User: How does a helical binder satisfy a surface that is oily in the middle but lined with lysines on one side and aspartates on the other? The target is an Hpt domain protein from Pirellulaceae, and the binder is a 91-residue minibinder.
Target sequence: MTEEQRIRFAEALQRLAGDEDLLIAMGAMVLDDAPVVMAELQQQIEEAQLSQAASTAHKLKGLLSTFDVGGCLLTIQQIITAAKADDQAECAQSWSKCEREIRELLAEVRAVVDPVST
Starting binder, the first template: QLEEEEEEEEVGGEDYEELLRELKRILREFFNEFAEFYEEADEEEEELEEEGASNEEFNEFNERIEREMTREMRRVARKYRRIRRRLRRAQ

This is the structural model for those sequences.
Amino acid sequence: MTEEQRIRFAEALQRLAGDEDLLIAMGAMVLDDAPVVMAELQQQIEEAQLSQAASTAHKLKGLLSTFDVGGCLLTIQQIITAAKADDQAECAQSWSKCEREIRELLAEVRAVVDPVST
Amino acid sequence: QLEEEEEEEEVGGEDYEELLRELKRILREFFNEFAEFYEEADEEEEELEEEGASNEEFNEFNERIEREMTREMRRVARKYRRIRRRLRRAQ
């Protein structure tokens, strides 16, 4: 990892007792699993399966919480809140922003896991 | 089939691959546990909202959730380090 990456993910490293190899291994798993969970969430929102959407959003929080400190997790929480209010339209709007923020986070994680990637 | 577990033999490449699969399994279990943890925490937060909890009570709740998350990440780090030592021996 570069020094800039260590600063970017300093809180995650601290939680993992400074274990960079573990951070990279968790990052690889997040890159594998997050797109599948995101596709499930999108489908559930589109089909108005909002109880399932809240549960799937919790899966996404579990995956991303290692690497995120408040950006994506806040938007995921907005989806959960809207799903519990049975507000499909608000879920869809929040998901549009959330998806972009997750993609940005995953690009940063990709750079850590595979430094030759752009 | 139990013989698949014997594929952890000391043949370097295969032993290495089995250890990588075990690391993947441990991390996936960990992420599933985190998902359940957040779902339970959200339910507890809803109860606090219904009871009219103060901002101080929400702050204490959030701090407890963070401590529990850190404890779980340290637990995973210990499991991971045990497998990583085996990987180093296998090359």
């Amino acid at each position: 990892m570069t020094e800039e990456q260590r600063i970017r993910f300093a809180e995650a490293l601290q939680r993992l007792a400074g274990d960079e190899d573990l951070l990279i291994a968790m990052g690889a798993m997040v890159l594998d699993d997050a797109p599948v969970v995101m596709a499930e969430l999108q489908q559930q929102i589109e089909e108005a399966q909002l109880s399932q959407a809240a549960s799937t959003a919790h899966k996404l929080k579990g995956l991303l919480s290692t690497f995120d400190v408040g950006g994506c997790l806040l938007t995921i929480q907005q989806i959960i809140t809207a799903a519990k209010a049975d507000d499909q339209a608000e879920c869809a709007q929040s998901w549009s922003k959330c998806e972009r923020e997750i993609r940005e986070l995953l690009a940063e994680v990709r750079a850590v896991v595979d430094p030759v990637s752009t | 089939q139990l013989e698949e577990e014997e594929e952890e033999e000391e043949v370097g490449g295969e032993d290495y691959e089995e250890l990588l699969r075990e690391l993947k399994r441990i991390l996936r279990e960990f992420f599933n546990e985190f998902a359940e943890f957040y779902e339970e925490a959200d339910e507890e937060e809803e109860e606090l909202e219904e009871e009219g909890a103060s901002n101080e009570e929400f702050n204490e709740f959030n701090e407890r959730i963070e401590r529990e998350m850190t404890r779980e990440m340290r637990r995973v780090a210990r499991k991971y380090r045990r497998i990583r030592r085996r990987l180093r021996r296998a090359q």

Model: It has to divide the work. In the modelled complex, the binder's helix 2 lays Leu27, Phe30 and Phe31 over the target's Met26 and Met29, while Tyr38, Glu39, Asp42 and Glu46 run past the target's His58, Lys61 and Lys84. Binder helix 3 sets Tyr80 against the target's Leu22 and Ala25 and points Arg81 and Arg84 at its Asp19. All structures and outcomes here are computed, with binding judged by a model's score for the interface, not measured in a laboratory.

User: Take Tyr38Asn on helix 2 with Glu66Phe on helix 3. Does this variant weaken or strengthen the association with the target?

Model: It is predicted to weaken it, so the template stays as it is. Tyr38 packs on the target's Lys61, Gly62 and Ser65; Asn38 only grazes them and His58, probably because it is smaller and has no ring. Glu66 sits near a like charge, the target's Glu11, and Phe66 finds no lasting contact of its own. The two replacements come together, so the loss can't be pinned on either.

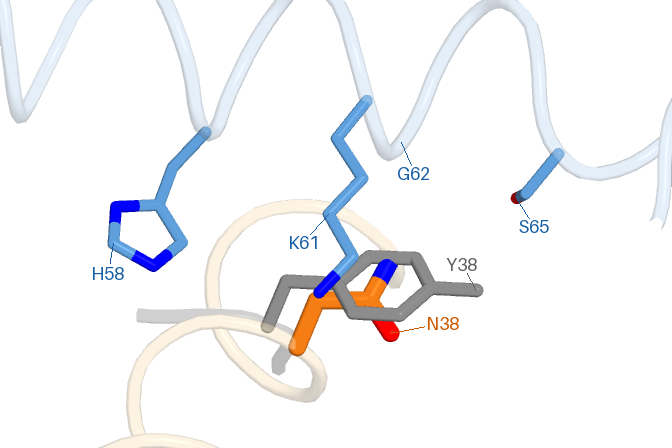
Tyr38Asn, with the old side chain in gray, the new one in orange and the target's His58, Lys61, Gly62 and Ser65 in blue. Dashes in these pictures mark polar contacts in a single prediction; the description keeps to bonds found in a majority of the models.

User: Does pairing Leu27Lys with Glu39Arg, both on helix 2, disrupt the association?

Model: Yes, the model expects disruption, and the template is kept. Leu27 packs on the target's Ala25, Met26 and Met29, but Lys27 holds only Ala25. A charged side chain is likely a poor match for those methionines. Arg39 loses Glu39's packing on the target's His58. Elsewhere, binder residues Lys24, Phe34 and Arg74 each lose a contact, while Phe31 picks up the target's Asp33 and Thr66.

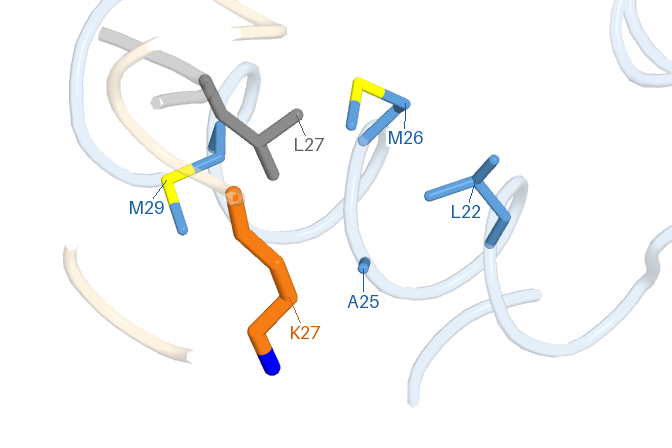
Leu27Lys beside the target's Leu22, Ala25, Met26 and Met29.

User: If Phe31His and Asp42Glu were made on helix 2, would the result be a stronger or weaker binder?

Model: Much weaker, by prediction, so neither replacement is carried forward. Phe31 packs on the target's Met26, Met29, Val30 and Leu63. His31 keeps Met29 and Leu63 and adds Gly62, but loses Met26 and Val30; its smaller, more polar ring probably suits this oily patch less well. Glu42 trades packing on the target's His58 for a salt bridge with its Lys61, which evidently doesn't rescue the variant.

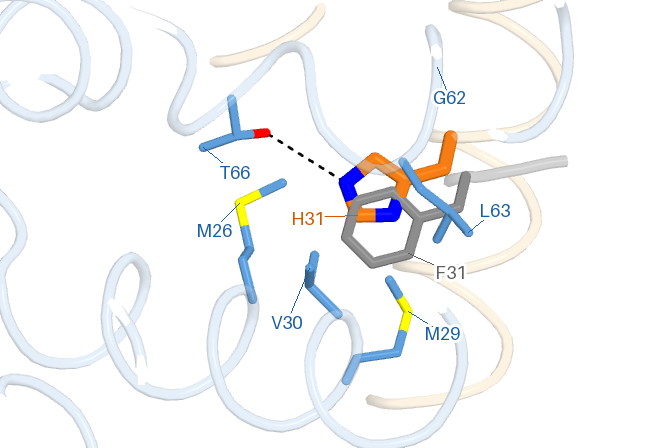
Phe31His among the target's Met26, Met29, Val30, Gly62, Leu63 and Thr66.

User: Would you expect Lys24Tyr plus Ala35Ser, again on helix 2, to destabilise the complex?

Model: No, its predicted stability is about the same, and the template is unchanged. Tyr24 still packs on the target's Met29, as Lys24 does, and Ser35 still packs on its Lys59, as Ala35 does. With both contacts preserved, a small effect is unsurprising. The binder's Arg81 also gains a hydrogen bond to the backbone of the target's Leu16, with no clear benefit.

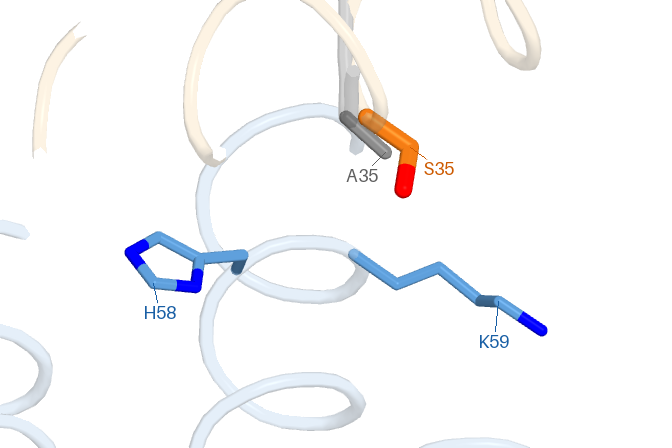
Ala35Ser next to the target's His58 and Lys59.

User: Evaluate the effect on affinity of Phe31Met, on helix 2, with Arg74Gln, on helix 3.

Model: Predicted affinity decreases, and the template holds. Met31 is oily enough to keep the target's Met26, Met29 and Leu63, but it loses Val30, as His31 does. A flexible, non-aromatic chain may not fill the place of the ring. Arg74's hydrogen bond to the backbone of the target's Gln14 also goes, leaving Gln74 with a faint touch on Arg15, so position 31 can't take all the blame.

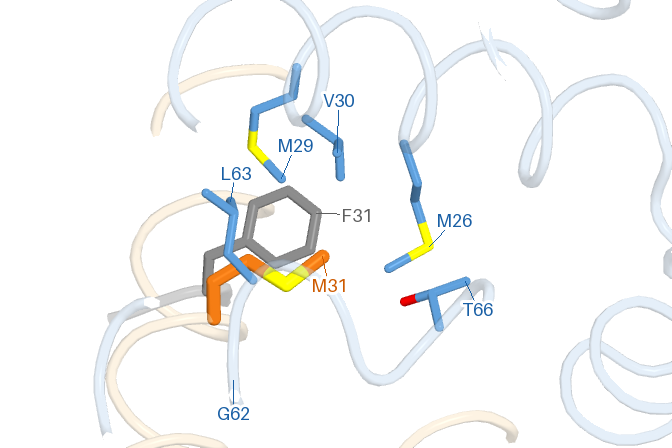
Phe31Met with the target's Met26, Met29, Val30, Gly62, Leu63 and Thr66.

User: Would Tyr38Asn with Arg81Tyr, the latter on helix 3, help or hurt the interaction?

Model: Hurt, and by a large predicted margin; the template is retained. Asn38 again makes only slight contact, here with the target's His58, Lys59 and Gly62. Arg81 has a salt bridge with the target's Asp19, which an uncharged tyrosine cannot form, and Tyr81 settles on nothing. The binder's Tyr80 also loses the target's Ala25. The pair fails together, so the contacts don't give each replacement's share.

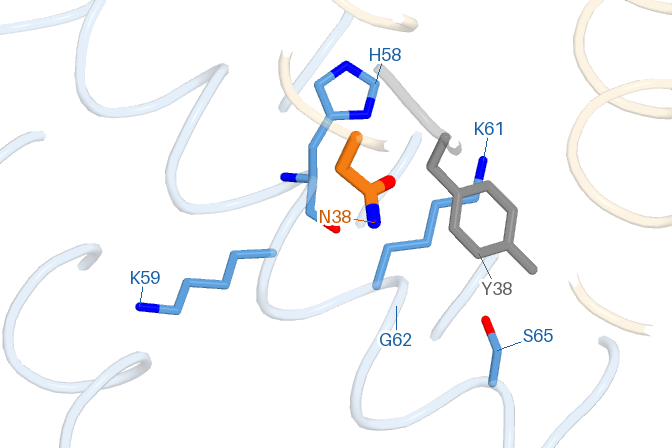
Tyr38Asn near the target's His58, Lys59, Lys61, Gly62 and Ser65.

User: Does a variant with Lys24Tyr and Tyr38Gln weaken or strengthen the association?

Model: Neither, according to the model: it is comparable to the template, which stays. Tyr24 keeps the packing on the target's Met29. Gln38 thins Tyr38's packing to light touches on the target's His58, Lys61, Gly62 and Ser65, and the binder's Arg84 loses its salt bridge with Asp21. The contacts don't explain why this costs so little, and it is a caution against treating an aromatic at 38 as indispensable.

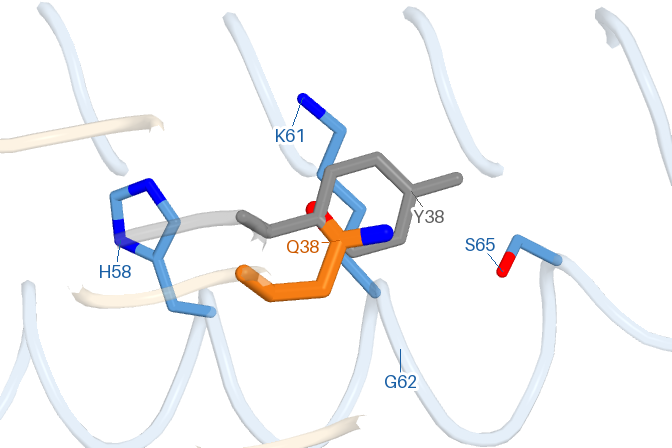
Tyr38Gln facing the target's His58, Lys61, Gly62 and Ser65.

User: Does combining Leu27Lys with Tyr80Phe, on helix 3, disrupt the association?

Model: Yes, disruption is predicted, and the template is not replaced. Lys27 now leaves the oily contacts altogether, packing on the target's Asp32 and Asp33 with a salt bridge to Asp32. That bridge probably doesn't repay the lost packing on Ala25, Met26 and Met29. Phe80 gives up the target's Leu22, keeps Ala25 and adds Ala28 and Met29. Binder residues Lys24 and Arg28 both come off Met29, so the change spreads beyond the two replacements.

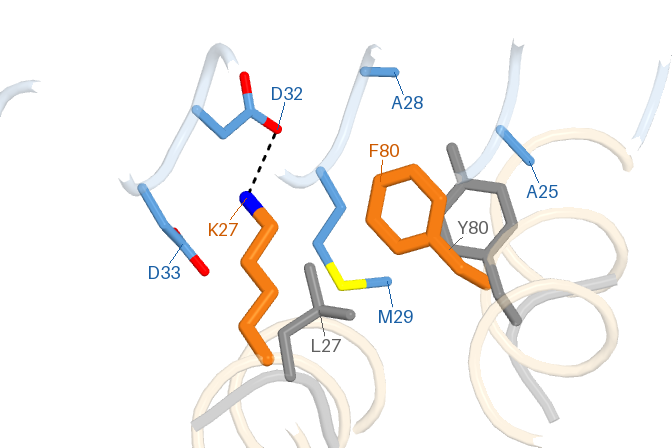
Tyr80Phe and Leu27Lys, with the old binder laid onto the new pose, near the target's Ala25, Ala28, Met29, Asp32 and Asp33.

User: If Met69Leu and Arg84Asp were made on helix 3, stronger or weaker?

Model: Neither; the prediction is comparable to before, and the template stands. Met69 lightly touches the target's Ser65, and Leu69 lightly touches Arg15 instead. Arg84 forms salt bridges with the target's Asp19 and Asp21, whereas Asp84 sits near Asp21 with the same charge. That ought to be unfavourable, yet little is lost overall. The binder's Val76 gains the target's Leu22, but the contacts don't settle whether this compensates.

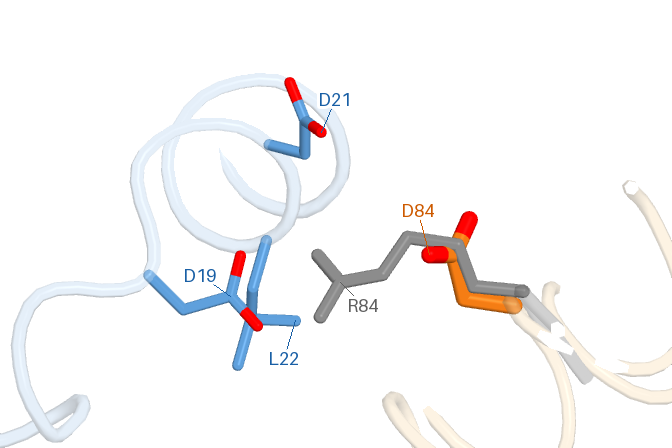
Arg84Asp close to the target's Asp19, Asp21 and Leu22.

User: Would Phe34Asn, on helix 2, with Arg81Tyr destabilise the complex?

Model: Probably not: computed stability stays about the same, and so does the template. Phe34 packs on the target's Gly62. Asn34 keeps that packing and adds hydrogen bonds to the Gly62 backbone and to Ser65. Tyr81 once more loses the salt bridge with the target's Asp19. The polar contacts gained at 34 may offset that loss, though the pair doesn't prove it.

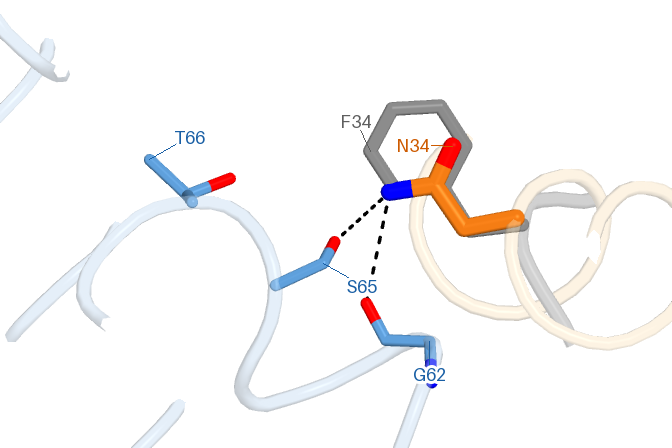
Phe34Asn with the target's Gly62, Ser65 and Thr66.

User: Evaluate the effect on affinity of Ala35Phe, on helix 2, with Arg88Lys, on helix 3.

Model: Affinity is predicted to fall, so the template remains. Phe35 packs on the target's His58 as well as Lys59, more contact than Ala35 has. But the binder's Lys24 loses Met29 and its Tyr38 loses Lys61, perhaps because the bulky ring crowds its neighbours. Arg88's faint touch on the target's Asp21 disappears with Lys88, a smaller change that can't be excluded as a contributor.

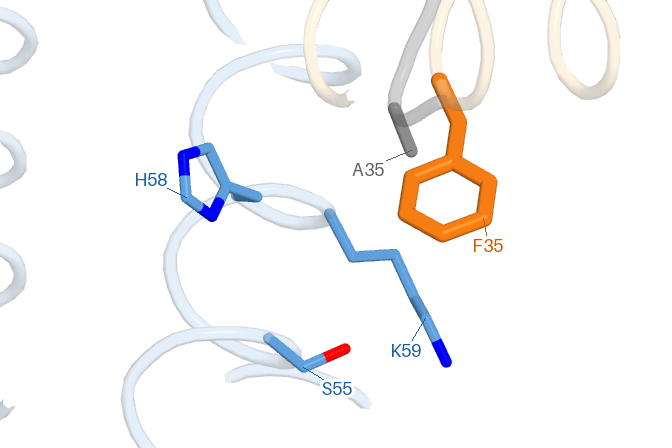
Ala35Phe beside the target's Ser55, His58 and Lys59.

User: Would Glu39Asp, on helix 2, with Arg81Glu, on helix 3, help or hurt?

Model: Hurt badly, in the model's estimate, and the template is unchanged. Glu81 replaces a salt bridge with a like charge close to the target's Asp19, so repulsion is a likely contributor. The shorter Asp39 also reduces Glu39's packing on the target's His58 to a light touch there and on Ser55. New packing by the binder's Tyr38 on His58 and Ala77 on Leu16 doesn't make up the difference.

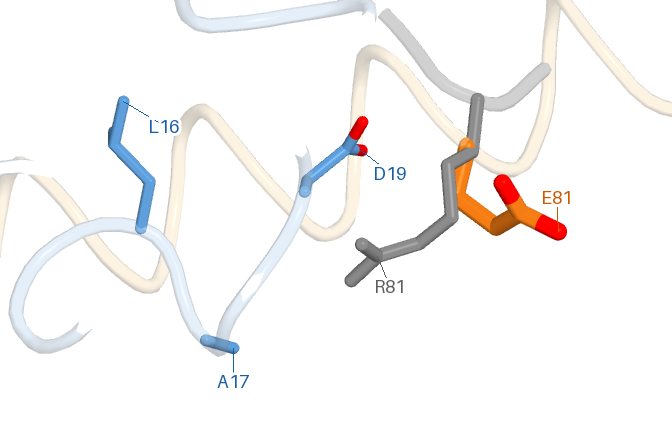
Arg81Glu by the target's Leu16, Ala17 and Asp19.

User: Does the variant with Tyr38Phe, on helix 2, and Met73Val, on helix 3, weaken or strengthen the association?

Model: It is predicted to strengthen it, and it becomes the new template. Phe38 keeps the ring and all of Tyr38's packing on the target's Lys61, Gly62 and Ser65, so the hydroxyl seems dispensable. The smaller Val73 keeps the target's Arg15 but drops Leu16 and Thr66. The binder's Arg81 gains packing on Asp19 and a hydrogen bond to the Leu16 backbone, while Arg74 loses its bond to the Gln14 backbone. Which replacement brings the gain is unresolved.

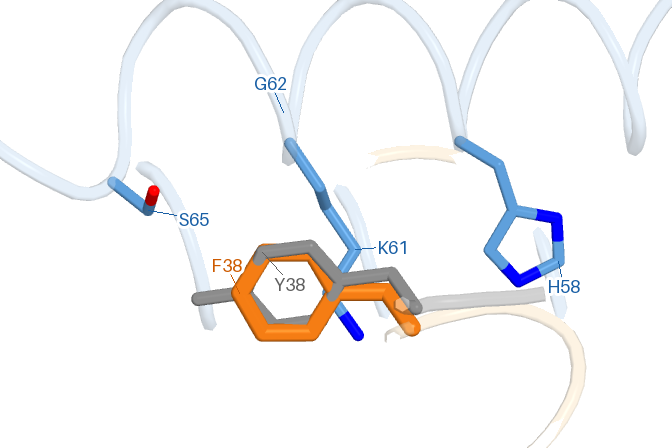
Tyr38Phe against the target's His58, Lys61, Gly62 and Ser65.

User: On that template, does Glu3Gln, on helix 1, with Arg74Glu, on helix 3, disrupt the association?

Model: No, the association is predicted to be essentially unaffected, and the template is kept. Position 3 has no steady target contact before or after. Arg74 now only brushes the target's Arg15, and Glu74 touches nothing lasting, so there is little to lose at either place. Small shifts elsewhere, such as the binder's Asp42 gaining a hydrogen bond to the target's Gln77, don't alter the result clearly.

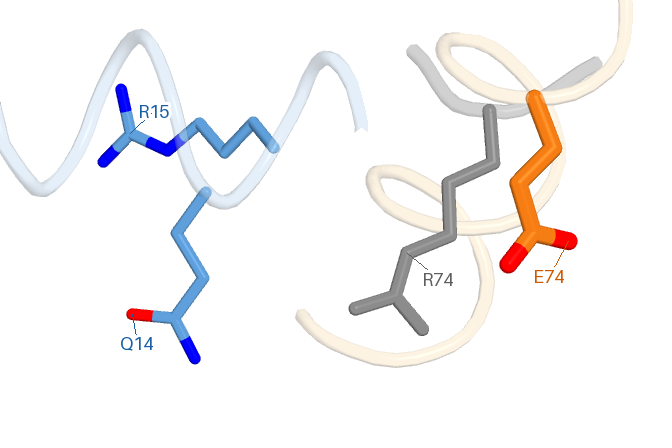
Arg74Glu near the target's Gln14 and Arg15.

User: If Glu46Gln, on helix 2, and Tyr80Glu, on helix 3, were made, stronger or weaker?

Model: Far weaker, by prediction, so the template stays. Gln46 has no charge with which to keep Glu46's salt bridge to the target's Lys84, and only a slight touch survives. Glu80 still packs on the target's Leu22 but brings a negative charge near Asp19, which is probably unfavourable. The binder's Arg81 loses its contacts with Leu16 and Asp19, and Arg88 its salt bridge with Asp21. The damage can't be divided between the two replacements.

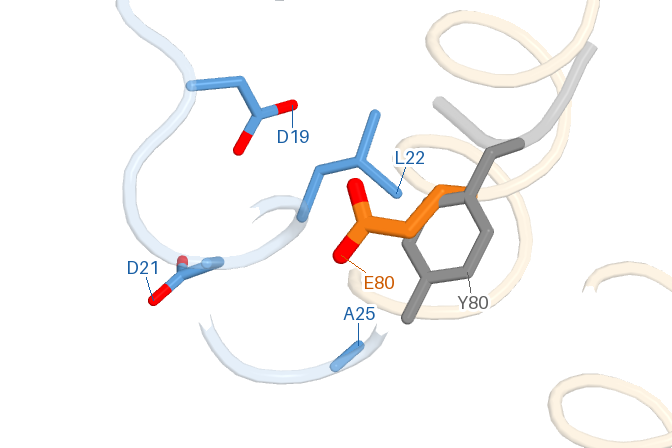
Tyr80Glu among the target's Asp19, Asp21, Leu22 and Ala25.

User: Would you expect Ala35Gly, on helix 2, with Met69Lys, on helix 3, to destabilise the complex?

Model: No, the complex is predicted to be more stable, and this variant becomes the template. The direct contacts don't show why. Gly35 trades packing on the target's Lys59 for slight touches on His58 and Gly62, and Lys69 sits close to a like charge, the target's Arg15. Elsewhere, the binder's Asp42 gains a hydrogen bond to Gln77 and Tyr80 regains Ala25. Those gains may matter, but neither replacement can be credited alone.

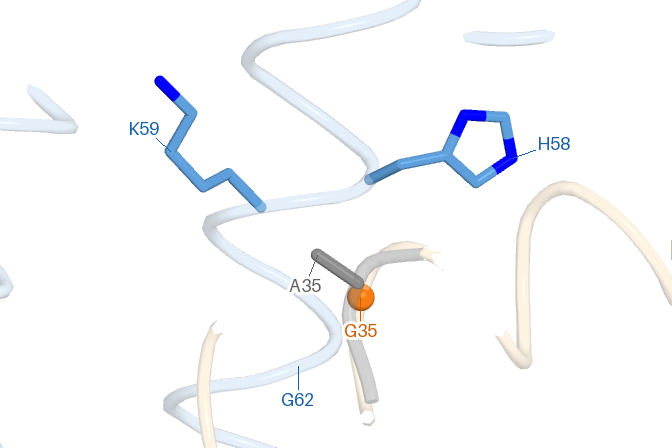
Ala35Gly next to the target's His58, Lys59 and Gly62.

User: Evaluate the effect on affinity of Lys24Gln, on helix 2, with Arg89Ser, on helix 3.

Model: There is no discernible effect on predicted affinity, and the template is unchanged. Gln24 packs on the target's Met29 just as Lys24 does, so the charge there seems to matter little. Position 89 has no steady target contact with either residue.

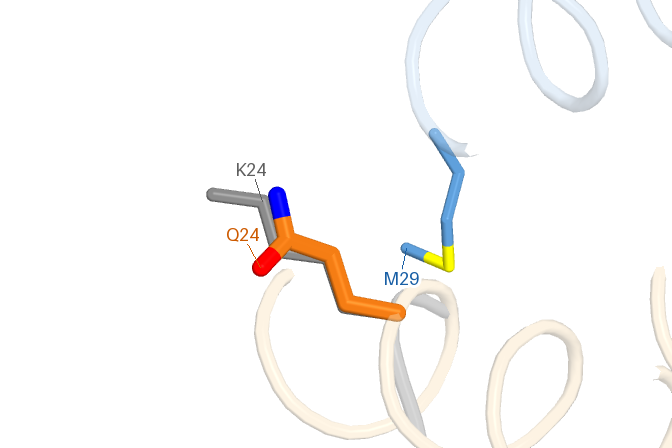
Lys24Gln over the target's Met29.

User: Which design is best overall, and what does this target want from a binder?

Model: The best is the current template, which carries Tyr38Phe, Met73Val, Ala35Gly and Met69Lys and is predicted to bind far better than the start.
Best design: QLEEEEEEEEVGGEDYEELLRELKRILREFFNEFGEFFEEADEEEEELEEEGASNEEFNEFNERIEREKTREVRRVARKYRRIRRRLRRAQ

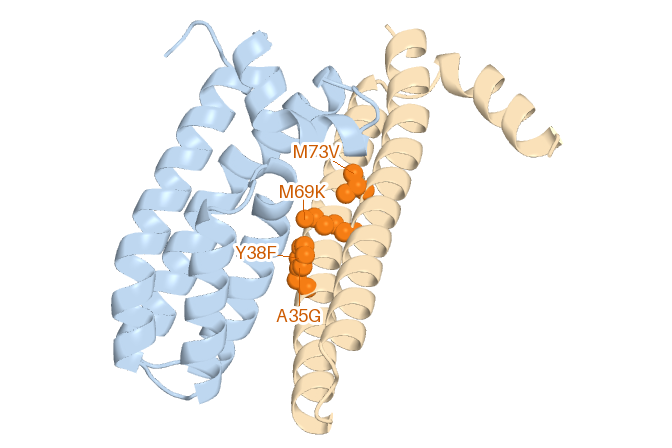
The whole final complex, with the target in pale blue, the binder in pale orange and the side chains that differ from the start as orange spheres.

For the oily centre, the predictions favor leucine at binder position 27 and phenylalanine at 31, against the target's Met26 and Met29. Lysine at 27 and histidine or methionine at 31 appear only in weaker variants, though always with a second replacement. At 38, phenylalanine looks well suited to the target's Lys61, Gly62 and Ser65; asparagine fares poorly in both its pairings, yet glutamine is tolerated in one. Position 35 seems to prefer something small, since glycine and serine fare better than phenylalanine.

At the charged edges, the predictions favor matching opposites: Glu46 for the target's Lys84, Asp42 for its Lys61, and Arg81 for its Asp19. Acids at 80 or 81, close to Asp19, are best avoided, as both occur in sharply weaker variants. The rule is not absolute, because Arg84Asp and one Arg81Tyr variant cost little. Positions 24 and 74 look more forgiving and leave room for other needs. Since every variant changes two residues, these are leanings to test one replacement at a time.